# Editing a minibinder against a Streptomyces GFA family protein

The target was a GFA family protein from Streptomyces, possibly a single domain of it.

Target sequence: MKTETAQVRADEKRSWHSGKCHCGAVTFDVLLTSHLTVSLCNCDICFKSGFQEILVTEDRFRITKGQGHLEPYKFGESASHTFCKTCHILPFYRPRSHPTGYYSVNARCMDDLSFAEVKYHDFDGQNWAASLAAGLQAFTE

Starting binder: GLSPREKLKILKAMRKSVMQEYDNELRYLKRLIKKNAGNKRRGRRLKRRYRKAKREKKWIRRVFKSIIRYLKRKIAALQ

Backbone model:
């Protein structure tokens, strides 16, 4: 599941690419290669918000404007997604399965992804435990 | 790619995070069940969610254990 989306091949060139919420109050940069995996989760929050995940290590992500314009959306004690207080777009958040050192970035908030070959990966978030278990098998490869 | 030692480090961190998320969810559901003691229909739905989360936690912990054991064996074989 997550190991392929977190890895960048050592020989690929990296460049910073910008993204923002709808109103522009929150902007960010992501260090990406020309080969991207975007995870499509069918869980309720991701489906209803249109969130499409690019998973990156935190050294490849930076908020460039509007840090104070973000507010967590809490649905229970354990879950938190981040939204812009003005336009209510969810541009990124820290993923629960990788809380240390990672960001989940909304691909739909990137200004331009035409530089990249994008591979979409379906993730069955409605059966989260089974989907996580299947992705963990990559560790035995 | 990652070495078996690097994979093990990442996997242990993921296990800790995932187990914490299940514990948070179980605590939250336990509080909701108590809050809804007077509503039998909602209480039954919440108890089903609680039992499902508890079973999933137990199962996914076993998956982590299996893969961690595999990686430890692979690391030991390199020594």
């Amino acid at each position: 599941m997550k190991t392929e989306t977190a890895q960048v091949r050592a020989d690929e060139k990296r460049s910073w690419h910008s993204g923002k919420c709808h109103c522009g109050a929150v902007t960010f940069d992501v260090l990406l290669t020309s080969h991207l995996t975007v995870s499509l989760c069918n869980c309720d929050i991701c489906f209803k918000s249109g969130f499409q995940e690019i998973l990156v290590t935190e050294d490849r992500f930076r908020i460039t404007k509007g840090q104070g314009h973000l507010e967590p959306y809490k649905f229970g004690e354990s879950a938190s997604h981040t939204f812009c207080k003005t336009c209510h777009i969810l541009p990124f958040y820290r993923p629960r399965s990788h809380p240390t050192g990672y960001y989940s970035v909304n691909a739909r908030c990137m200004d331009d992804l035409s530089f990249a070959e994008v591979k979409y990966h379906d993730f069955d978030g409605q059966n989260w435990a089974a989907s996580l278990a299947a992705g963990l098998q990559a560790f035995t490869e | 790619g990652l070495s078996p030692r690097e994979k093990l480090k990442i996997l242990k961190a993921m296990r800790k995070s995932v187990m914490q998320e299940y514990d948070n969810e179980l605590r939250y559901l336990k509080r909701l069940i108590k809050k809804n003691a007077g509503n039998k229909r909602r209480g039954r739905r919440l108890k089903r969610r609680y039992r499902k989360a508890k079973r999933e936690k137990k199962w996914i912990r076993r998956v982590f254990k299996s893969i961690i054991r595999y990686l430890k064996r692979k690391i030991a074989a390199l020594q």

All structures and binding outcomes here were computed, not measured.

## The first helix and the Arg96 loop

The first mutant, E21S, replaced a binder glutamate that rested against target Arg96. The edit was predicted to be beneficial and became the running best. Ser21 hydrogen-bonded to Arg96, and binder Glu25 gained a salt bridge to the same arginine. The shorter side chain may have made room for that pairing.

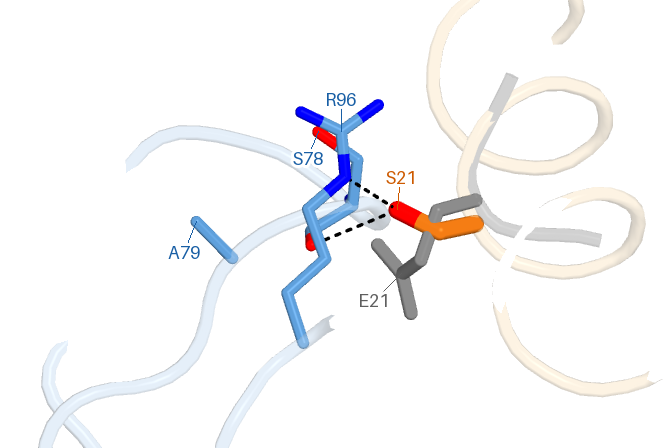
E21S beside target Ser78, Ala79 and Arg96, with the old side chain gray, the new one orange and target residues blue. Here and below, any dashes link polar atoms that lie close in one sampled model; the description keeps to bonds found in a majority of the models.

S21E/Y28R reversed that edit and replaced binder Tyr28, which lay against target Gly76 and Glu77. It scored below the running best. Glu21 bonded to target Ser78 and Arg96, but binder Glu25 lost its salt bridge and Arg28 reached only Glu77. The two binder glutamates may have competed for Arg96.

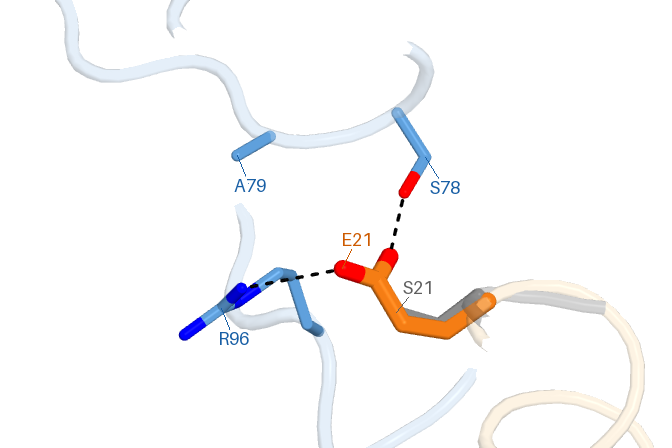
S21E beside target Ser78, Ala79 and Arg96.

S17R/E25T changed two binder partners of target Arg96: Ser17, hydrogen-bonded to its backbone, and the salt-bridging Glu25. The calculation disfavored the pair. Arg17 found a hydrogen bond to target Tyr102, while Thr25 made no lasting contact, so the new bond perhaps failed to repay the losses at Arg96.

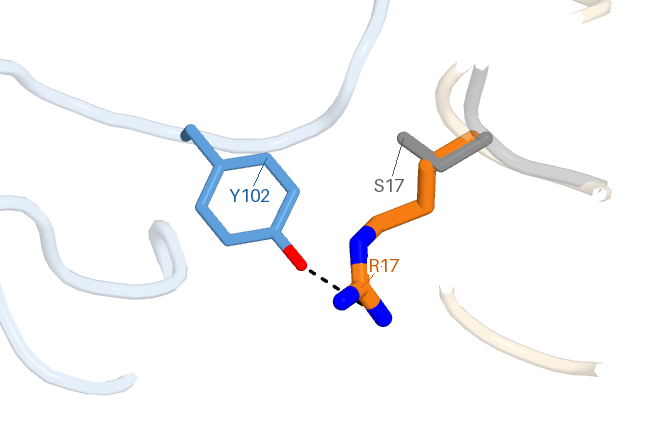
S17R near target Tyr102, with the old binder overlaid on the new pose.

## Around target Glu77 and Ala129

R31N/E56R replaced binder Arg31, salt-bridged to target Glu77, and Glu56, which touched target Ala129. This mutant was expected to be a weaker binder. Neither new residue engaged the target steadily, and either loss could have contributed.

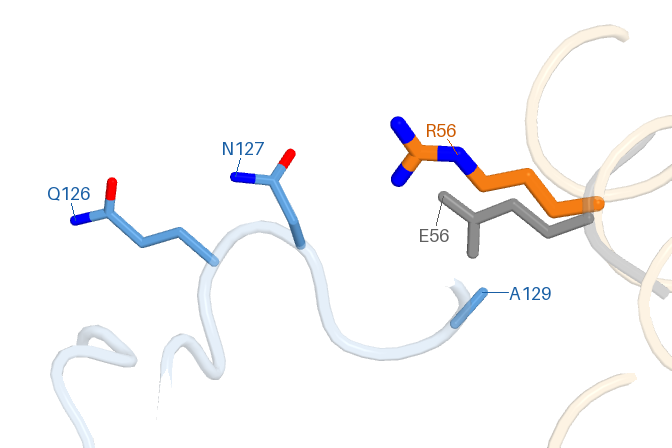
E56R near target Gln126, Asn127 and Ala129.

Y28W/W59F exchanged two binder aromatics: Tyr28, against target Gly76 and Glu77, and Trp59, over target Ala129, Ala130 and Ala133. It scored above the running best, and both edits were kept. Trp28 retained the same neighbors, while Phe59 gave up Ala130. A broader ring may cover the glycine-containing loop better, but the contacts did not explain the gain.

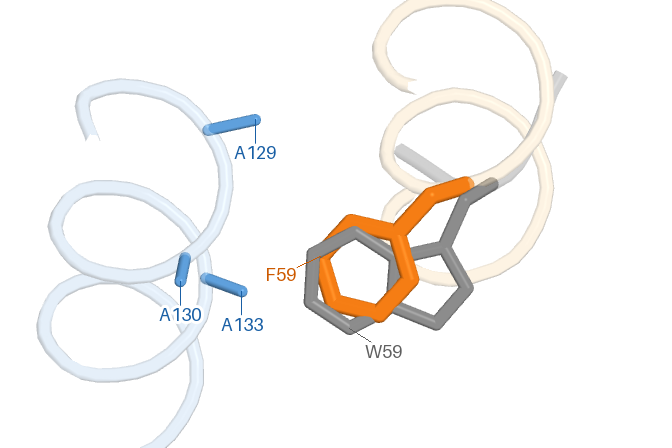
W59F with target Ala129, Ala130 and Ala133.

## The target's C-terminal stretch

K7Y replaced a binder lysine that lay along target Phe139 and hydrogen-bonded to its backbone. The edit was predicted to be highly damaging. Tyr7 still touched Phe139 but lacked the bond, and binder Leu2, Ile10 and Leu11 all lost contact with that residue. The rigid ring probably disrupted a cluster that slender, flexible lysine could join.

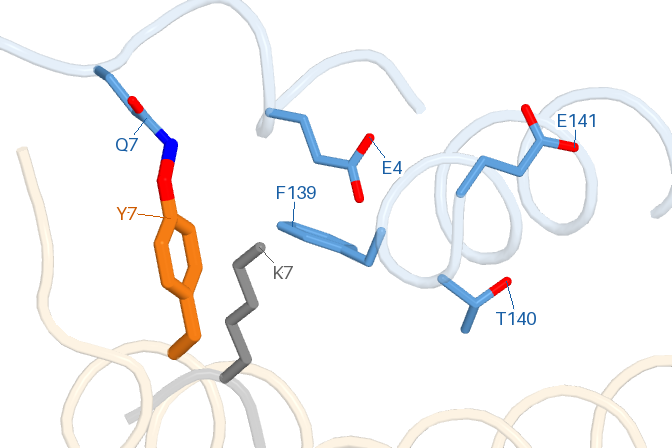
K7Y among target Glu4, Gln7, Phe139, Thr140 and Glu141.

E56D/I60L shortened the binder acid beside target Ala129 and reshaped binder Ile60, which met target Leu132 and Ala133. The calculation favored this mutant, making it the running best. Asp56 stayed on Ala129, while Leu60 added target Trp128 and Ala129 to its neighbors. Leucine branches farther from the backbone and may fit this hydrophobic surface better, though neither edit was tested alone.

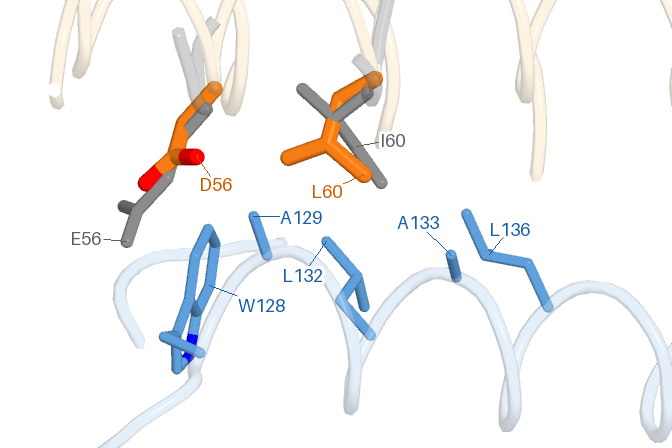
E56D/I60L with target Trp128, Ala129, Leu132, Ala133 and Leu136.

S17G/I67L altered binder Ser17, which bonded to the target's Arg96 backbone and touched Pro99, and binder Ile67, against target Leu136 and Thr140. The result was expected to be a stronger binder, and both edits were carried forward. Gly17 only grazed Pro99, Leu67 also reached target Gln137, and binder Leu11 shifted from target Phe139 to Thr140. Better packing along this helix may have outweighed the lost hydrogen bond.

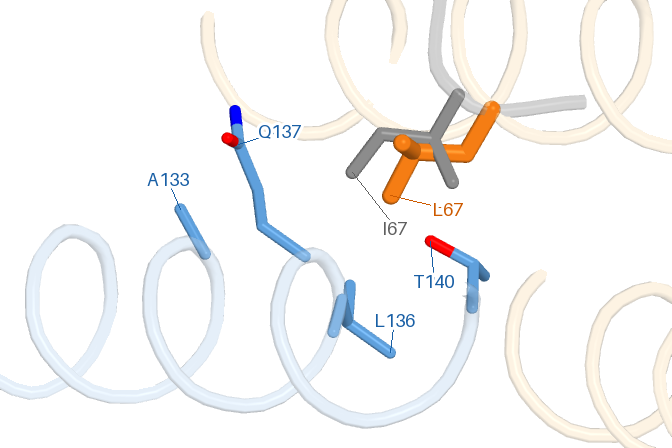
I67L with target Ala133, Leu136, Gln137 and Thr140.

## Along the binder's first helix

I10L/E25W changed binder Ile10, against target Phe139, and Glu25, the salt-bridge partner of target Arg96. It scored far below the running best. Leu10 kept its contact, but Trp25 lay against target Gly76 and Glu77, and binder Ser21 lost its hydrogen bond to Arg96. Dismantling the arginine's polar network was a likely cost.

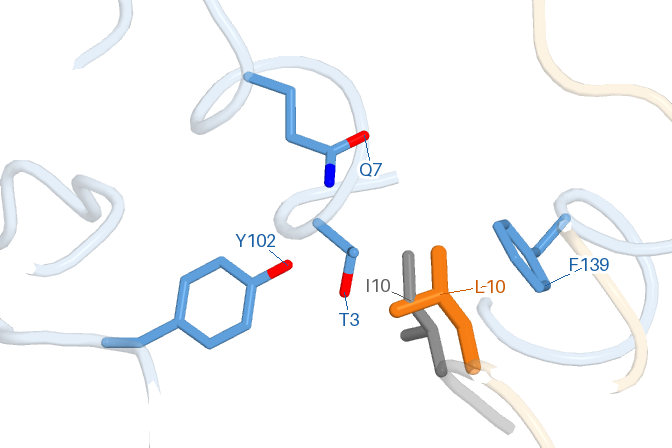
I10L near target Thr3, Gln7, Tyr102 and Phe139.

In Y22I/D56N, the outgoing binder tyrosine touched target Arg96 and Trp128, and the aspartate touched Ala129. Together the edits were predicted to be strongly deleterious. Ile22 reached only Trp128, Asn56 stayed on Ala129, and contacts elsewhere with target Gln7, Glu77 and Ser97 were lost. Losing the ring, the negative charge or both may have unsettled the fit.

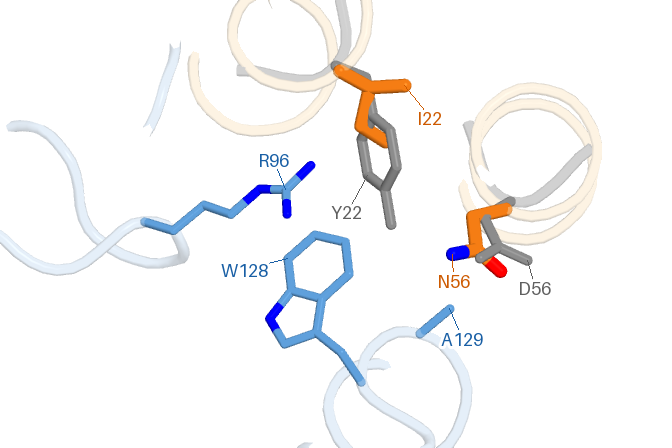
Y22I/D56N with target Arg96, Trp128 and Ala129.

V18A/W28M replaced binder Val18, nestled against target Trp128 and Leu132, and Trp28, which by now covered target Phe75, Gly76 and Glu77. The calculation heavily disfavored it. Ala18 kept only Trp128 and Met28 only Gly76, suggesting that the smaller side chains left these surfaces underpacked.

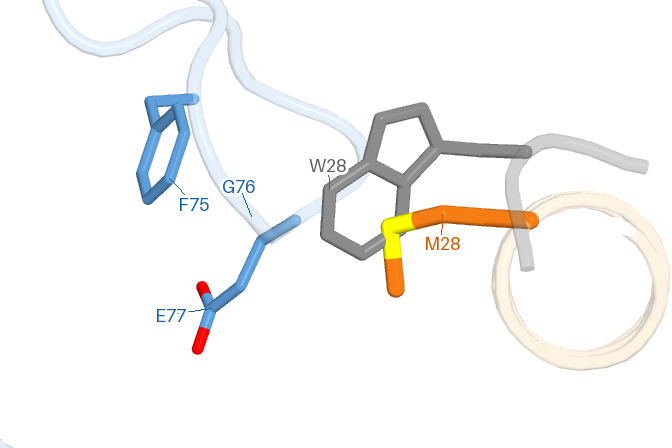
W28M beside target Phe75, Gly76 and Glu77.

L2M/K7F edited binder Leu2, which touched target Gln7 and Phe139, and binder Lys7, now salt-bridged to target Glu4 and hydrogen-bonded to the backbones of Phe139 and Glu141. This mutant was expected to be a much weaker binder. Met2 had no stable contact, and Phe7 merely leaned on Phe139. As with tyrosine, a ring apparently could not replace lysine's charged tip.

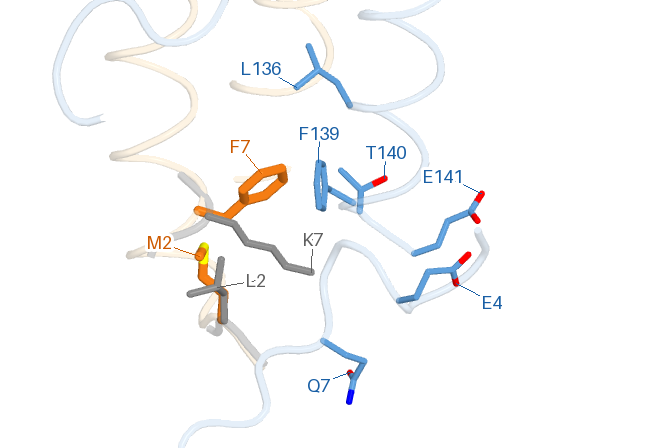
L2M/K7F among target Glu4, Gln7, Phe139 and Glu141.

K7G/V18L removed that same lysine side chain and enlarged the binder valine beside target Trp128 and Leu132. The combination was predicted to be severely damaging. Gly7 scarcely reached target Phe139, and Leu18 traded Leu132 for target Arg96. The missing lysine bonds were again a plausible cause, although Leu18 may have shared the blame.

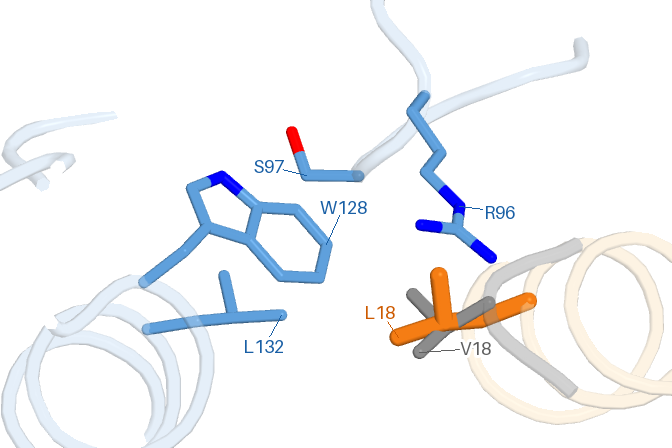
V18L with target Arg96, Ser97, Trp128 and Leu132.

## Around target Trp128

L60F put a ring in place of the binder leucine touching target Trp128, Ala129, Leu132 and Ala133. This single edit scored far below the running best. Phe60 kept those neighbors and added target Leu136, but binder Met14, Val18 and Tyr22 lost target Ser97, Leu132 and Arg96, respectively. The extra bulk probably disturbed how the first helix sat.

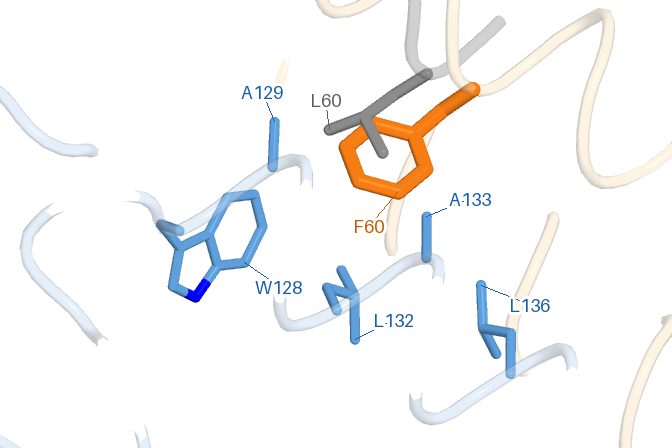
L60F among target Trp128, Ala129, Leu132, Ala133 and Leu136.

D56Q swapped the binder aspartate beside target Ala129 for a longer, uncharged amide. It was predicted to be deleterious. Gln56 still met Ala129, but binder Leu60 lost target Trp128. A short acid may suit this site, consistent with the arginine and asparagine mutants, though no charged partner appeared to explain it.

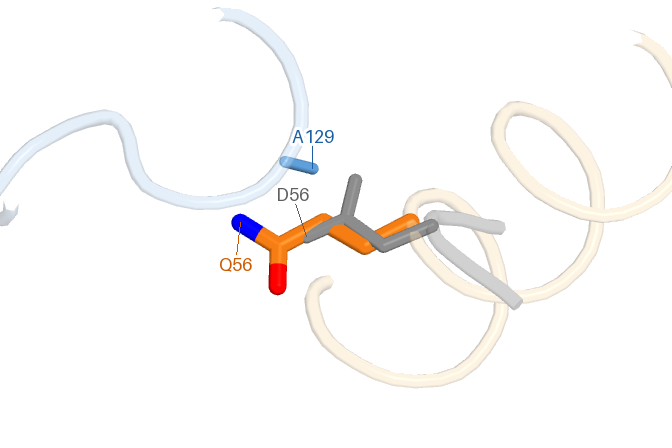
D56Q beside target Ala129.

S21Y/R31K replaced binder Ser21, hydrogen-bonded to target Arg96 and the Ser78 backbone, and binder Arg31, paired with target Glu77. The calculation strongly disfavored the mutant. Tyr21 touched target Arg96 and Trp128 without those bonds, Lys31 found no steady partner, and binder Glu25 exchanged its salt bridge for a hydrogen bond to Ser78. Like glutamate, tyrosine at position 21 may have crowded Glu25 away from Arg96.

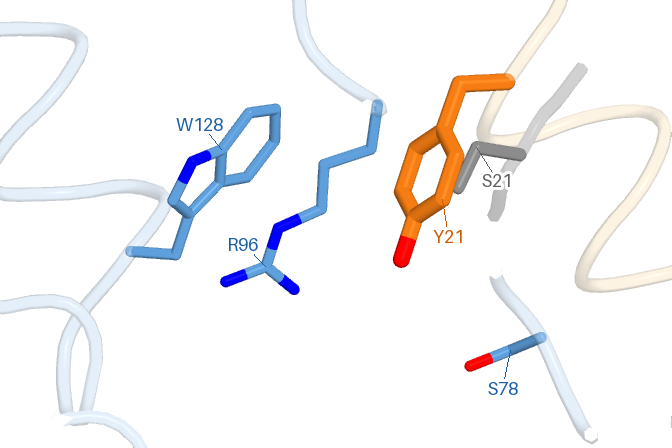
S21Y with target Ser78, Arg96 and Trp128.

## The whole interface

The overall best design combined S17G/E21S/Y28W/E56D/W59F/I60L/I67L. It scored far above the start, with a confidently predicted interface.

Final binder: GLSPREKLKILKAMRKGVMQSYDNELRWLKRLIKKNAGNKRRGRRLKRRYRKAKRDKKFLRRVFKSLIRYLKRKIAALQ

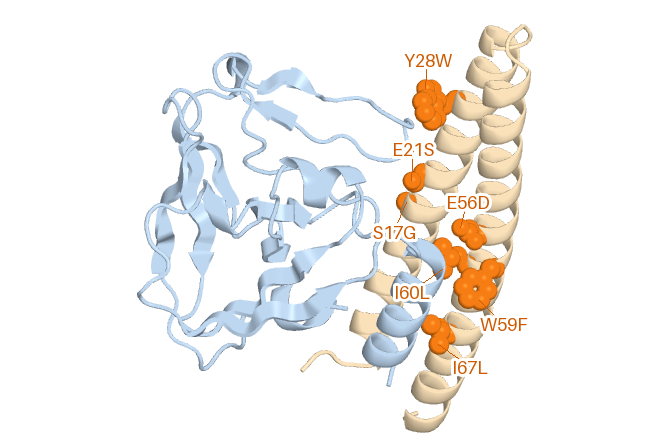
The final complex, with the target pale blue, the binder pale orange and side chains that differ from the start as orange spheres.

For polar contacts, the predictions favored binder Lys7 reaching target Glu4 and the C-terminal backbone, a small Ser21 alongside an acidic Glu25 at target Arg96, and Arg31 opposite target Glu77.

For packing, they favored binder Trp28 across the target's Phe75–Glu77 loop, and binder Val18, Tyr22 and Leu60 around target Trp128. Binder Asp56, Phe59 and Leu67 followed the target from Ala129 to Thr140, while binder Leu2 and Ile10 met target Phe139. Many of these preferences came from paired edits, so their individual weights remained uncertain.

The calculations argued most directly against a ring at binder position 7 or 60 and glutamine at 56. Larger residues at 21, loss of the acid at 25 and smaller side chains at 18, 22 and 28 also appeared in disfavored mutants.